# A nanobody against a mycobacterial DUF1876 protein

An arginine, lying on a β-strand face between a tryptophan and a tyrosine, distinguished this site on the DUF1876 domain-containing protein from Mycobacterium. The binder was a 119-residue nanobody, numbered here sequentially rather than by an antibody scheme. All structures and binding effects were computed, and none was measured.

Target sequence: MTNTITPPADARRVYPWEFDSTGRSRWFDGSACTAGPATMTITGRQYDDGTVLRGVTLQLGDAELLDADEARCLAGVLLAAAGELDRLTPSPGTDRR

Starting nanobody: QVQLVESGGGLVQPGGSLRLSCAASGFTLSKYENYWVRQAPGKGPEWLSHMSAGGGTTKYTDSVKGRFTISRDNAKNTLYLQMNSLKPDDTAVYYCVANRFARGLPKYWGQGTQVTVSS

A model of the two together, with the target as the first chain:
Amino acid sequence: MTNTITPPADARRVYPWEFDSTGRSRWFDGSACTAGPATMTITGRQYDDGTVLRGVTLQLGDAELLDADEARCLAGVLLAAAGELDRLTPSPGTDRR
Amino acid sequence: QVQLVESGGGLVQPGGSLRLSCAASGFTLSKYENYWVRQAPGKGPEWLSHMSAGGGTTKYTDSVKGRFTISRDNAKNTLYLQMNSLKPDDTAVYYCVANRFARGLPKYWGQGTQVTVSS
């Protein structure tokens, strides 16, 4: 095999391939943003059949307290992240027109 | 309170079939990477099948391709493994495994269900 699977264009960081007896896949991170103690990342997984799956992951520390401004900021960041996922994920039915 | 409970194991003759179930509680299976893993006596774990979050990709190890089928019923939050053409070498404890869609977090494991294939 002289070619490798190209990382997705939106990947900001690509992690090593993980192998098991069913095949291989790798994690990648897309854009990330913080809102107070919260970190949001577009998290993706690229599979060896060419399939790419993406989602928004939210990381908070233990029992984090948000004040009202932090809560509003997080809401805005979440809405932006959902929009980014929509742009990166084709609609069901695969129509490209 | 996260839990995975396997069922459907038992004693079966070679060539027979079994359907394993894995009922999940405390989380939504379709948002996780789902696996079936088996462990035979004196051997390491063998990862048999993988269903990606959302169900877009399914994978199998070579030893079970064409014989085993992974599926999921999202309304019941239950993962299945249909096992056909069973062989004595398939004798093992079968585990359901779920991994969050995030790197580096611990996987959830069920307690396992015994499958015995004897001639």

In the starting model, the binder's CDR1 met target Arg45 and Tyr47, CDR2 lay along Tyr47 and nearby loops, and CDR3 covered Trp27 and its surroundings. Framework residues Trp47 and Thr61 contacted target Ser21. Each trial made substitutions in the parent, meaning the best nanobody up to that point.

## The strand face around Arg45 and Tyr47

Trial 1 changed Glu33 to Phe and Phe101 to Lys, and the prediction was for much weaker binding. Glu33 had formed a salt bridge with target Arg45 and a hydrogen bond to Tyr47. Phe101 had rested on target Trp27, Thr43, Gly44, Arg45, Leu53 and Arg54. The variant could not be placed reliably. Removing an acid and adding a base near Arg45 were both plausible liabilities.

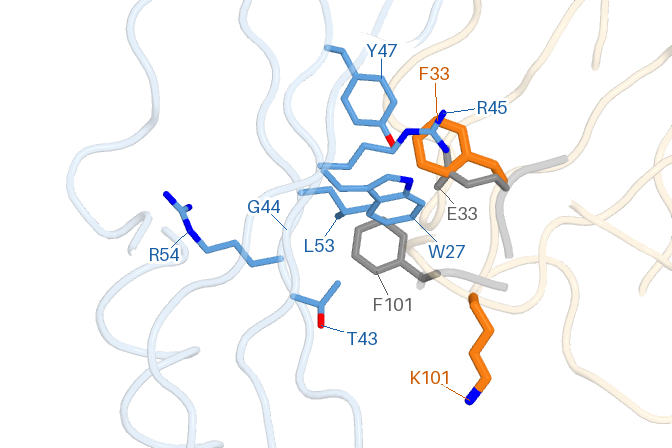
Phe101 to Lys and Glu33 to Phe, laid onto the parent's pose near target Trp27, Arg45 and Tyr47, with old side chains gray, new ones orange and target residues blue. Throughout, dashed lines are the polar contacts of just the one model drawn; the description keeps to bonds found in a majority of the models.

Following Ser52 to Leu and Asn99 to Thr in trial 2, the binder was expected to hold about as tightly as the parent. In CDR2, Leu52 extended the serine's contact with target Tyr47 to Thr51 and Leu53. In CDR3, Thr99 lost the asparagine's faint contact with target Trp27. The extra packing brought no net benefit, and the parent was retained.

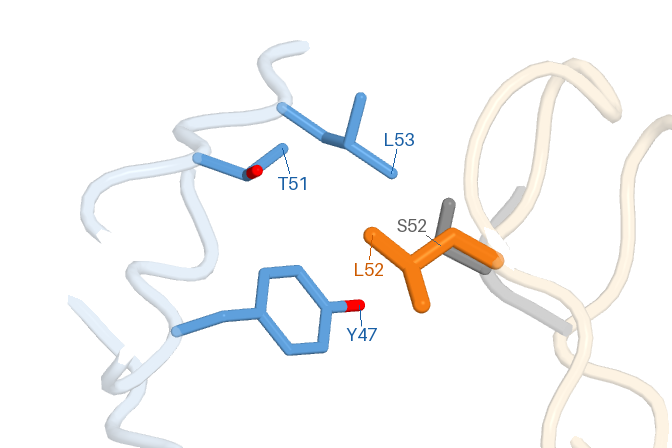
Ser52 to Leu beside target Tyr47, Thr51 and Leu53.

With Glu33 to Asp and Arg103 to Gly in trial 3, predicted affinity fell sharply. No dependable pose emerged. Aspartate kept the charge but may have been too short to reach both target Arg45 and Tyr47, while glycine removed the CDR3 side chain that had lain against target Tyr15 and Trp27.

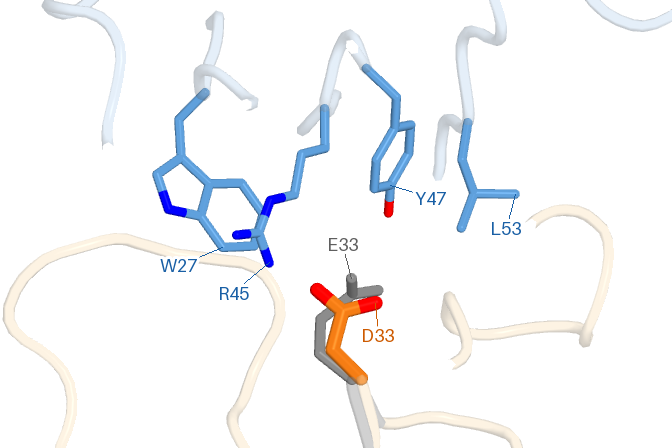
Glu33 to Asp, laid onto the parent's pose near target Arg45 and Tyr47.

Trial 4 combined Ala102 to Ser with Arg103 to Gly, and computed binding went down. Ala102 had only grazed target Trp27, so losing the packing of Arg103 seemed the likelier cause, although the variant's position was too uncertain to confirm this.

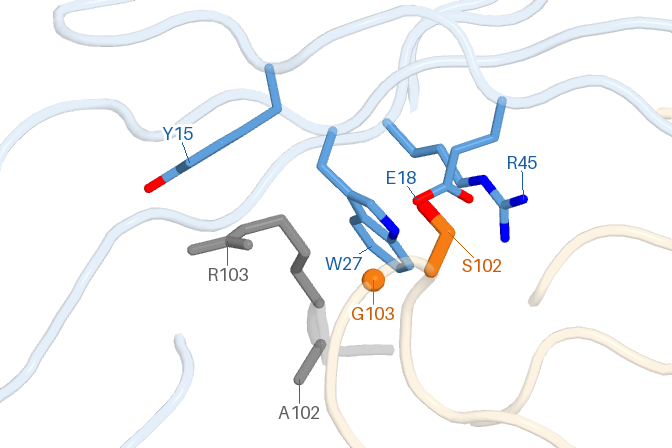
Arg103 to Gly and Ala102 to Ser, laid onto the parent's pose near target Tyr15 and Trp27.

After Glu33 to Tyr and Tyr35 to Asp in trial 5, the nanobody was predicted to bind far less tightly. Its placement was unresolved. Tyr33 could not reproduce the salt bridge to target Arg45. An acid at position 35, where tyrosine had brushed target Asp20 and Arg45, apparently did not compensate and may have been repelled by Asp20.

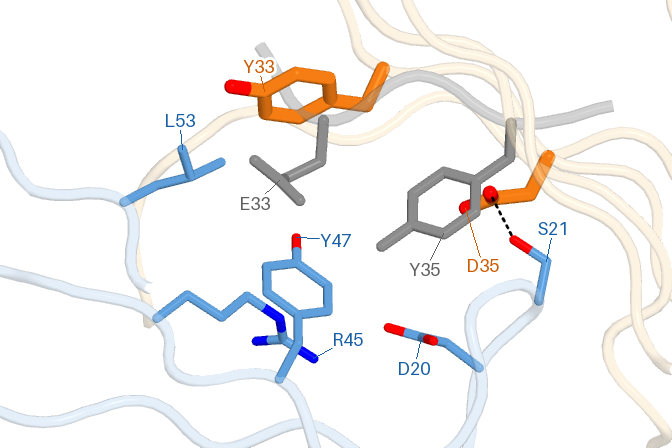
Glu33 to Tyr and Tyr35 to Asp with target Asp20, Arg45 and Tyr47.

When the binder carried Ser52 to Leu and Phe101 to Leu in trial 6, its modelled affinity dropped. No convincing complex formed. Because Leu52 had been tolerated in trial 2, suspicion fell on Leu101. A branched side chain probably covered the surface around target Gly44 less well than a flat ring.

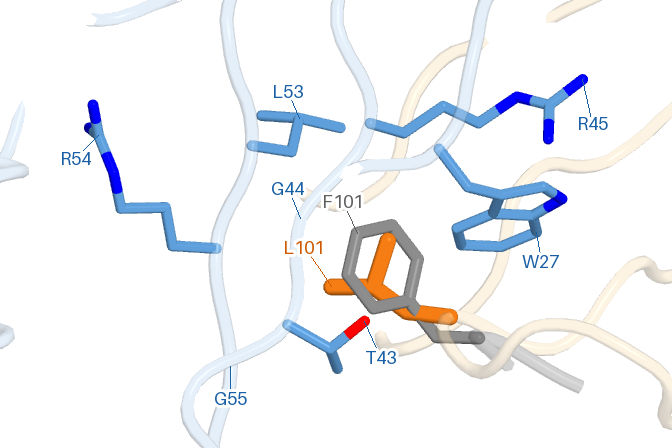
Phe101 to Leu among target Trp27, Thr43, Gly44, Arg45 and Leu53.

## The Tyr15 and Trp27 patch and the CDR2 edge

For Gly54 to Asn and Arg103 to Pro in trial 7, the computed result was stronger binding. Asn54 reached target Leu53, whereas the glycine had made no stable contact. Pro103 preserved the packing on target Tyr15 and Trp27. Proline stacks well against aromatic rings and may have stiffened CDR3, but the two contributions were not separated. This variant became the parent.

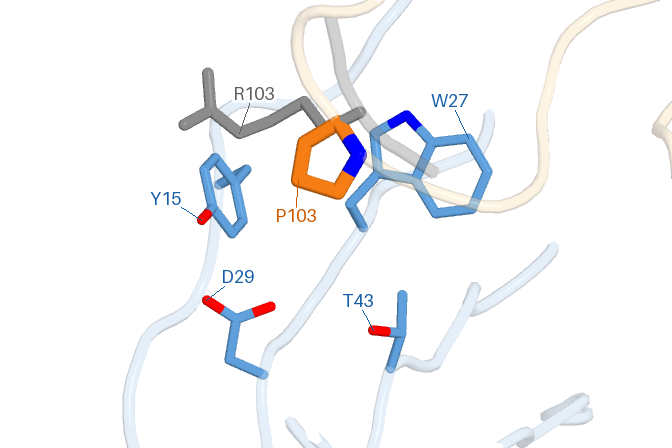
Arg103 to Pro beside target Tyr15 and Trp27.

Following Ser52 to Glu and Phe101 to Leu in trial 8, much looser binding was expected. The variant had no trustworthy pose. It again lacked the ring that spanned target Trp27 to Leu53, and it put a charge where serine had met target Tyr47, on an edge that also held Asp48 and Asp49.

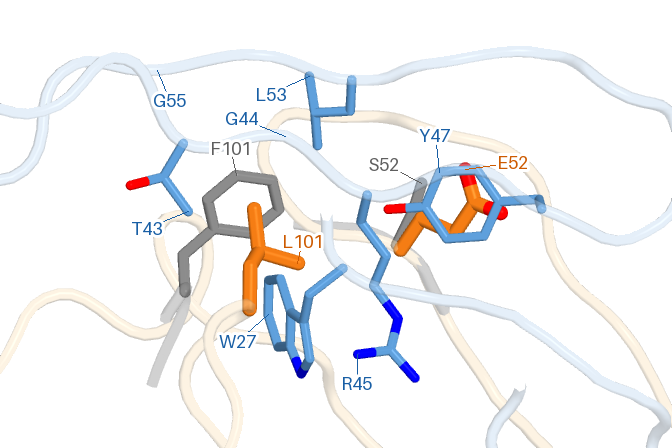
Phe101 to Leu and Ser52 to Glu, laid onto the parent's pose near target Trp27, Arg45 and Tyr47.

With Thr57 to Ile and Pro103 to Leu in trial 9, predicted affinity declined. Ile57 still lay on target Tyr47, and Leu103 on Tyr15 and Trp27, so the contacts did not explain the decline. Loss of proline's backbone constraint was one possibility.

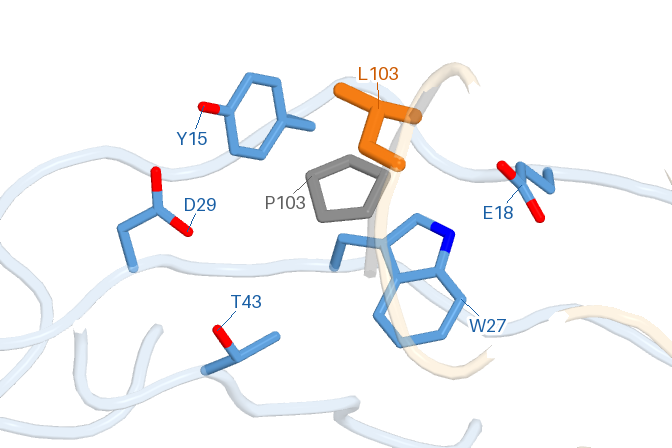
Pro103 to Leu beside target Tyr15 and Trp27.

Trial 10 paired Ala102 to Ser with Pro103 to Leu, and modelled binding went far down. The pose became uncertain. Ala102 had only skimmed target Trp27 and Thr43, but a more polar residue there, next to a less constrained position 103, may have unsettled the loop.

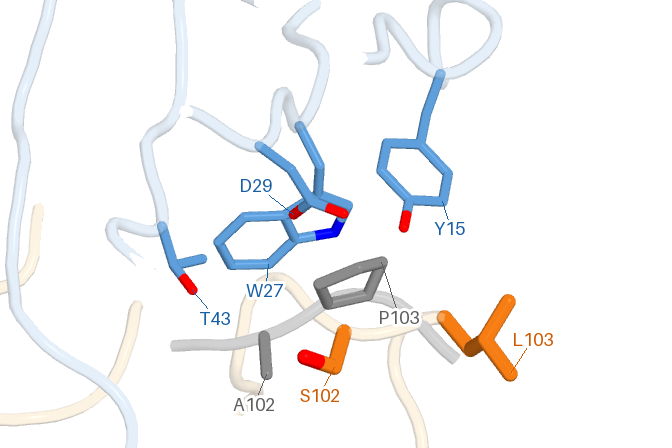
Pro103 to Leu and Ala102 to Ser, laid onto the parent's pose near target Tyr15, Trp27 and Thr43.

After Lys59 to Glu and Phe101 to Arg in trial 11, the binder was predicted to attach much less tightly. It could not be positioned with confidence. In CDR2, Lys59 had contacted target Thr22 and donated a hydrogen bond to the Arg24 backbone, a role that glutamate could not fill. Arg101 would also have brought positive charge close to target Arg45.

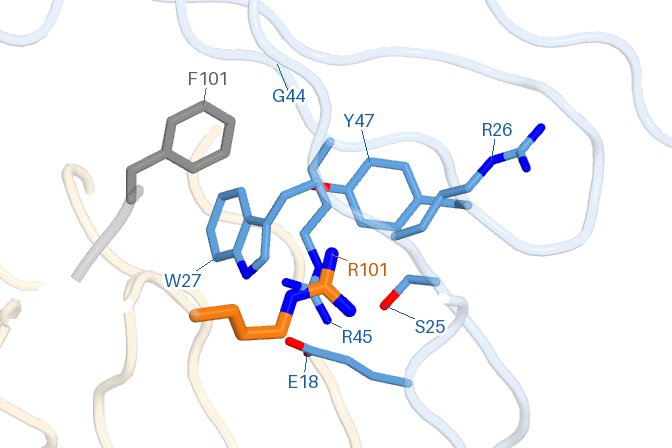
Phe101 to Arg, laid onto the parent's pose near target Glu18, Trp27 and Arg45.

## The polar contacts at Arg45 and the neighbouring loops

When the binder carried Thr57 to Ile and Asn99 to Glu in trial 12, its computed affinity rose. Ile57 added target Leu53 to the existing Tyr47 contact. Asn99 had scarcely reached target Trp27 and Arg45, whereas Glu99 formed a salt bridge with Arg45, despite the like charge of target Glu18 nearby. Binder Tyr35 and His50 gained hydrogen bonds to Arg45 and Tyr47, respectively, and Glu33 shifted its packing toward Trp27. The salt bridge was an attractive explanation, though it was not isolated. Both substitutions were carried forward.

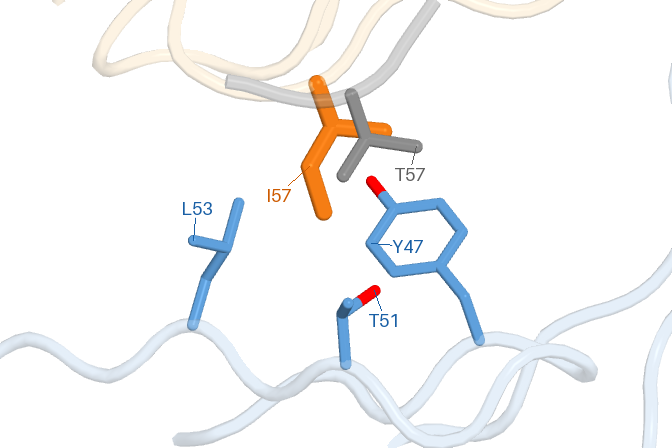
Thr57 to Ile beside target Tyr47, Thr51 and Leu53.

For Ser52 to Tyr and Phe101 to Ala in trial 13, the prediction was a steep loss of binding. Tyr52 touched target Tyr47, Asp49, Thr51 and Leu53 and hydrogen-bonded to Asp49, far more than the serine had done. Ala101, however, made only glancing contact with target Trp27, Thr43 and Thr57. Gains at the edge apparently could not replace the ring's broad central footprint.

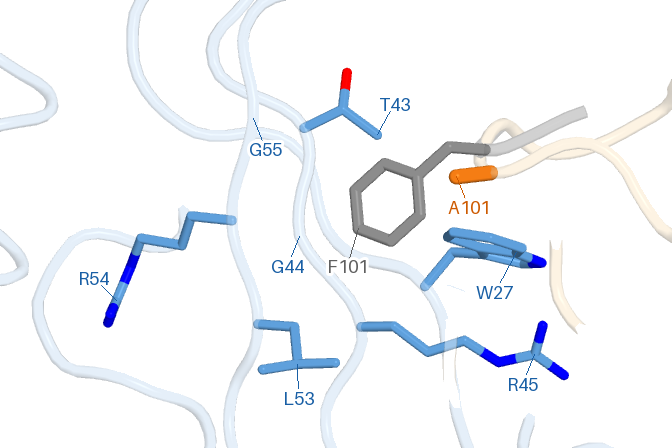
Phe101 to Ala among target Trp27, Thr43, Gly44, Arg45 and Leu53.

Following Arg100 to Leu and Pro103 to Ala in trial 14, the nanobody was expected to bind less tightly. Position 100 remained marginal to target Trp27, and Ala103 still met Tyr15 and Trp27. With so little change in contacts, an effect on CDR3 shape was possible but unproven.

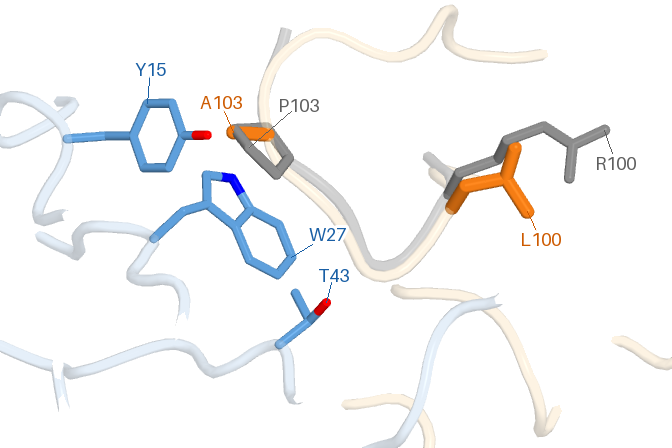
Pro103 to Ala and Arg100 to Leu near target Tyr15, Trp27 and Thr43.

With Glu99 to Asn and Pro103 to Arg in trial 15, modelled affinity fell steeply. Restoring these starting residues removed the salt bridge from position 99 to target Arg45, and a new hydrogen bond from Arg103 to target Tyr15 did not make up the difference. Since Asn54 and Ile57 remained, the result suggested that at least one of the CDR3 substitutions had contributed to the earlier gains.

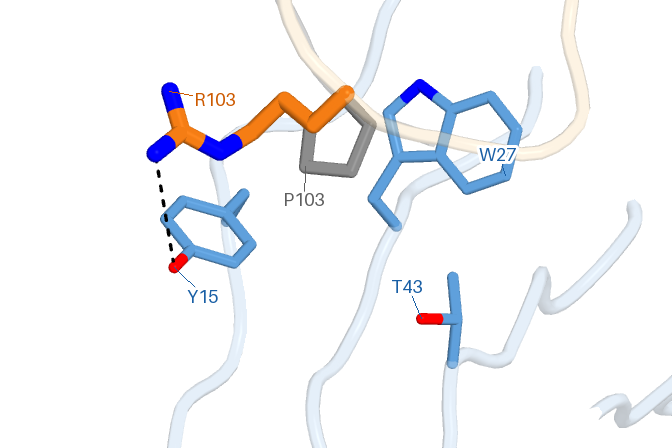
Pro103 to Arg beside target Tyr15, Trp27 and Thr43.

## CDR3 and its surroundings

Trial 16 changed Leu105 to Gly and Pro106 to Glu, and predicted binding went up. Neither position made steady contact with the target before or afterwards, so any effect was presumably indirect, perhaps through loop conformation. Elsewhere, Glu33 packed against target Arg45 again, Ser52 against Tyr47, and Lys59 bonded to the Arg24 backbone. The contacts of Glu33 with Trp27, His50's hydrogen bond to Tyr47 and Ile57's packing on Leu53 were lost. This variant became the parent.

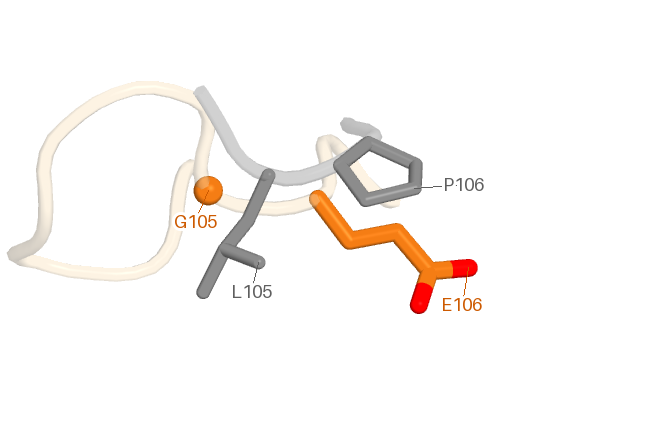
Leu105 to Gly and Pro106 to Glu, with no target residue close enough to be drawn.

After Glu33 to Asp and Glu99 to Ile in trial 17, far weaker binding was computed. Asp33 kept the salt bridge to target Arg45 but lost the packing and the hydrogen bond to Tyr47, while Ile99 lost steady contact with the target. Charge alone therefore seemed insufficient at position 33, although the loss of the second acid could also have accounted for the result.

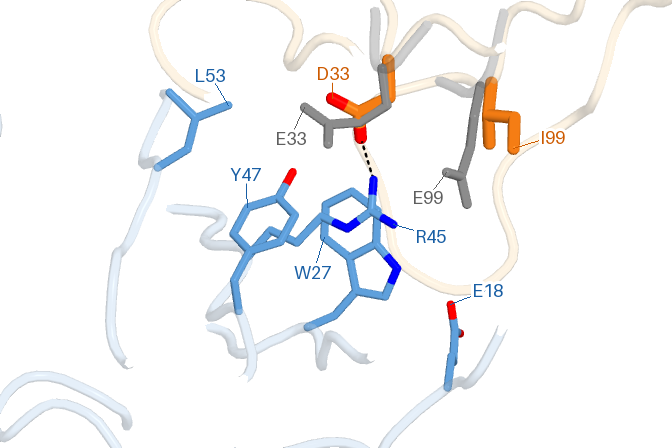
Glu33 to Asp and Glu99 to Ile near target Glu18, Arg45 and Tyr47.

When the binder carried Phe101 to Ser and Ala102 to Phe in trial 18, its expected affinity dropped markedly. Ser101 retained only the contact with target Trp27, and Phe102 merely brushed Trp27, Thr43 and Thr57. Moved one position along the loop, the ring evidently could not occupy the same surface.

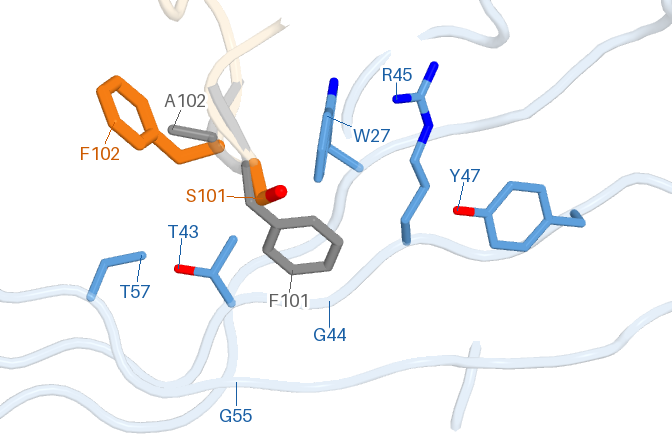
Phe101 to Ser and Ala102 to Phe near target Trp27, Thr43, Gly44 and Thr57.

For Glu99 to Leu and Pro103 to Leu in trial 19, the prediction was much weaker binding. Leu99 only grazed target Trp27 and Arg45 and could form no salt bridge, while Leu103 kept the contacts with Tyr15 and Trp27. Escaping the like charge of target Glu18 seemed not to repay the loss of the acid and the proline.

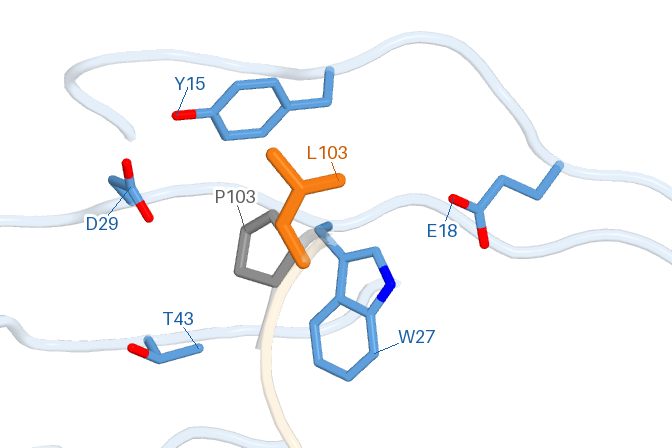
Pro103 to Leu near target Tyr15, Glu18 and Trp27.

## The whole interface

The best design came from trial 16 and carried Asn54, Ile57, Glu99, Pro103, Gly105 and Glu106. It was predicted to bind far better than the starting nanobody, with a confidently modelled interface.

Final nanobody: QVQLVESGGGLVQPGGSLRLSCAASGFTLSKYENYWVRQAPGKGPEWLSHMSANGGITKYTDSVKGRFTISRDNAKNTLYLQMNSLKPDDTAVYYCVAERFAPGGEKYWGQGTQVTVSS

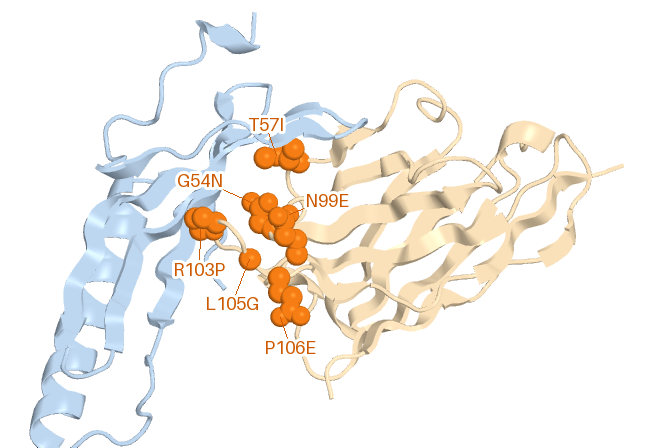
The final complex, with the target pale blue, the binder pale orange and the side chains that differ from the start shown as orange spheres.

Every trial changed two residues, so preferences at single positions remained inferences. The predictions favored glutamates at binder positions 33 and 99, both paired with target Arg45, with Glu33 also long enough to bond to Tyr47 and Tyr35 adding a hydrogen bond to Arg45. They favored a flat aromatic ring at 101, where every variant lacking phenylalanine fared worse, and proline at 103 against target Tyr15 and Trp27. Around this core, His50, Ser52, Asn54 and Ile57 covered target Tyr47 and Leu53, while Trp47, Lys59 and Thr61 held the target segment from Asp20 to Arg24. Gly105 and Glu106 were favored as a pair without touching the target.

The predictions argued against shortening or neutralizing the acids at Arg45, putting a small, aliphatic or basic residue at 101, and replacing Pro103 even when its contacts were preserved. Extra bulk at position 52 added contacts without any predicted net gain.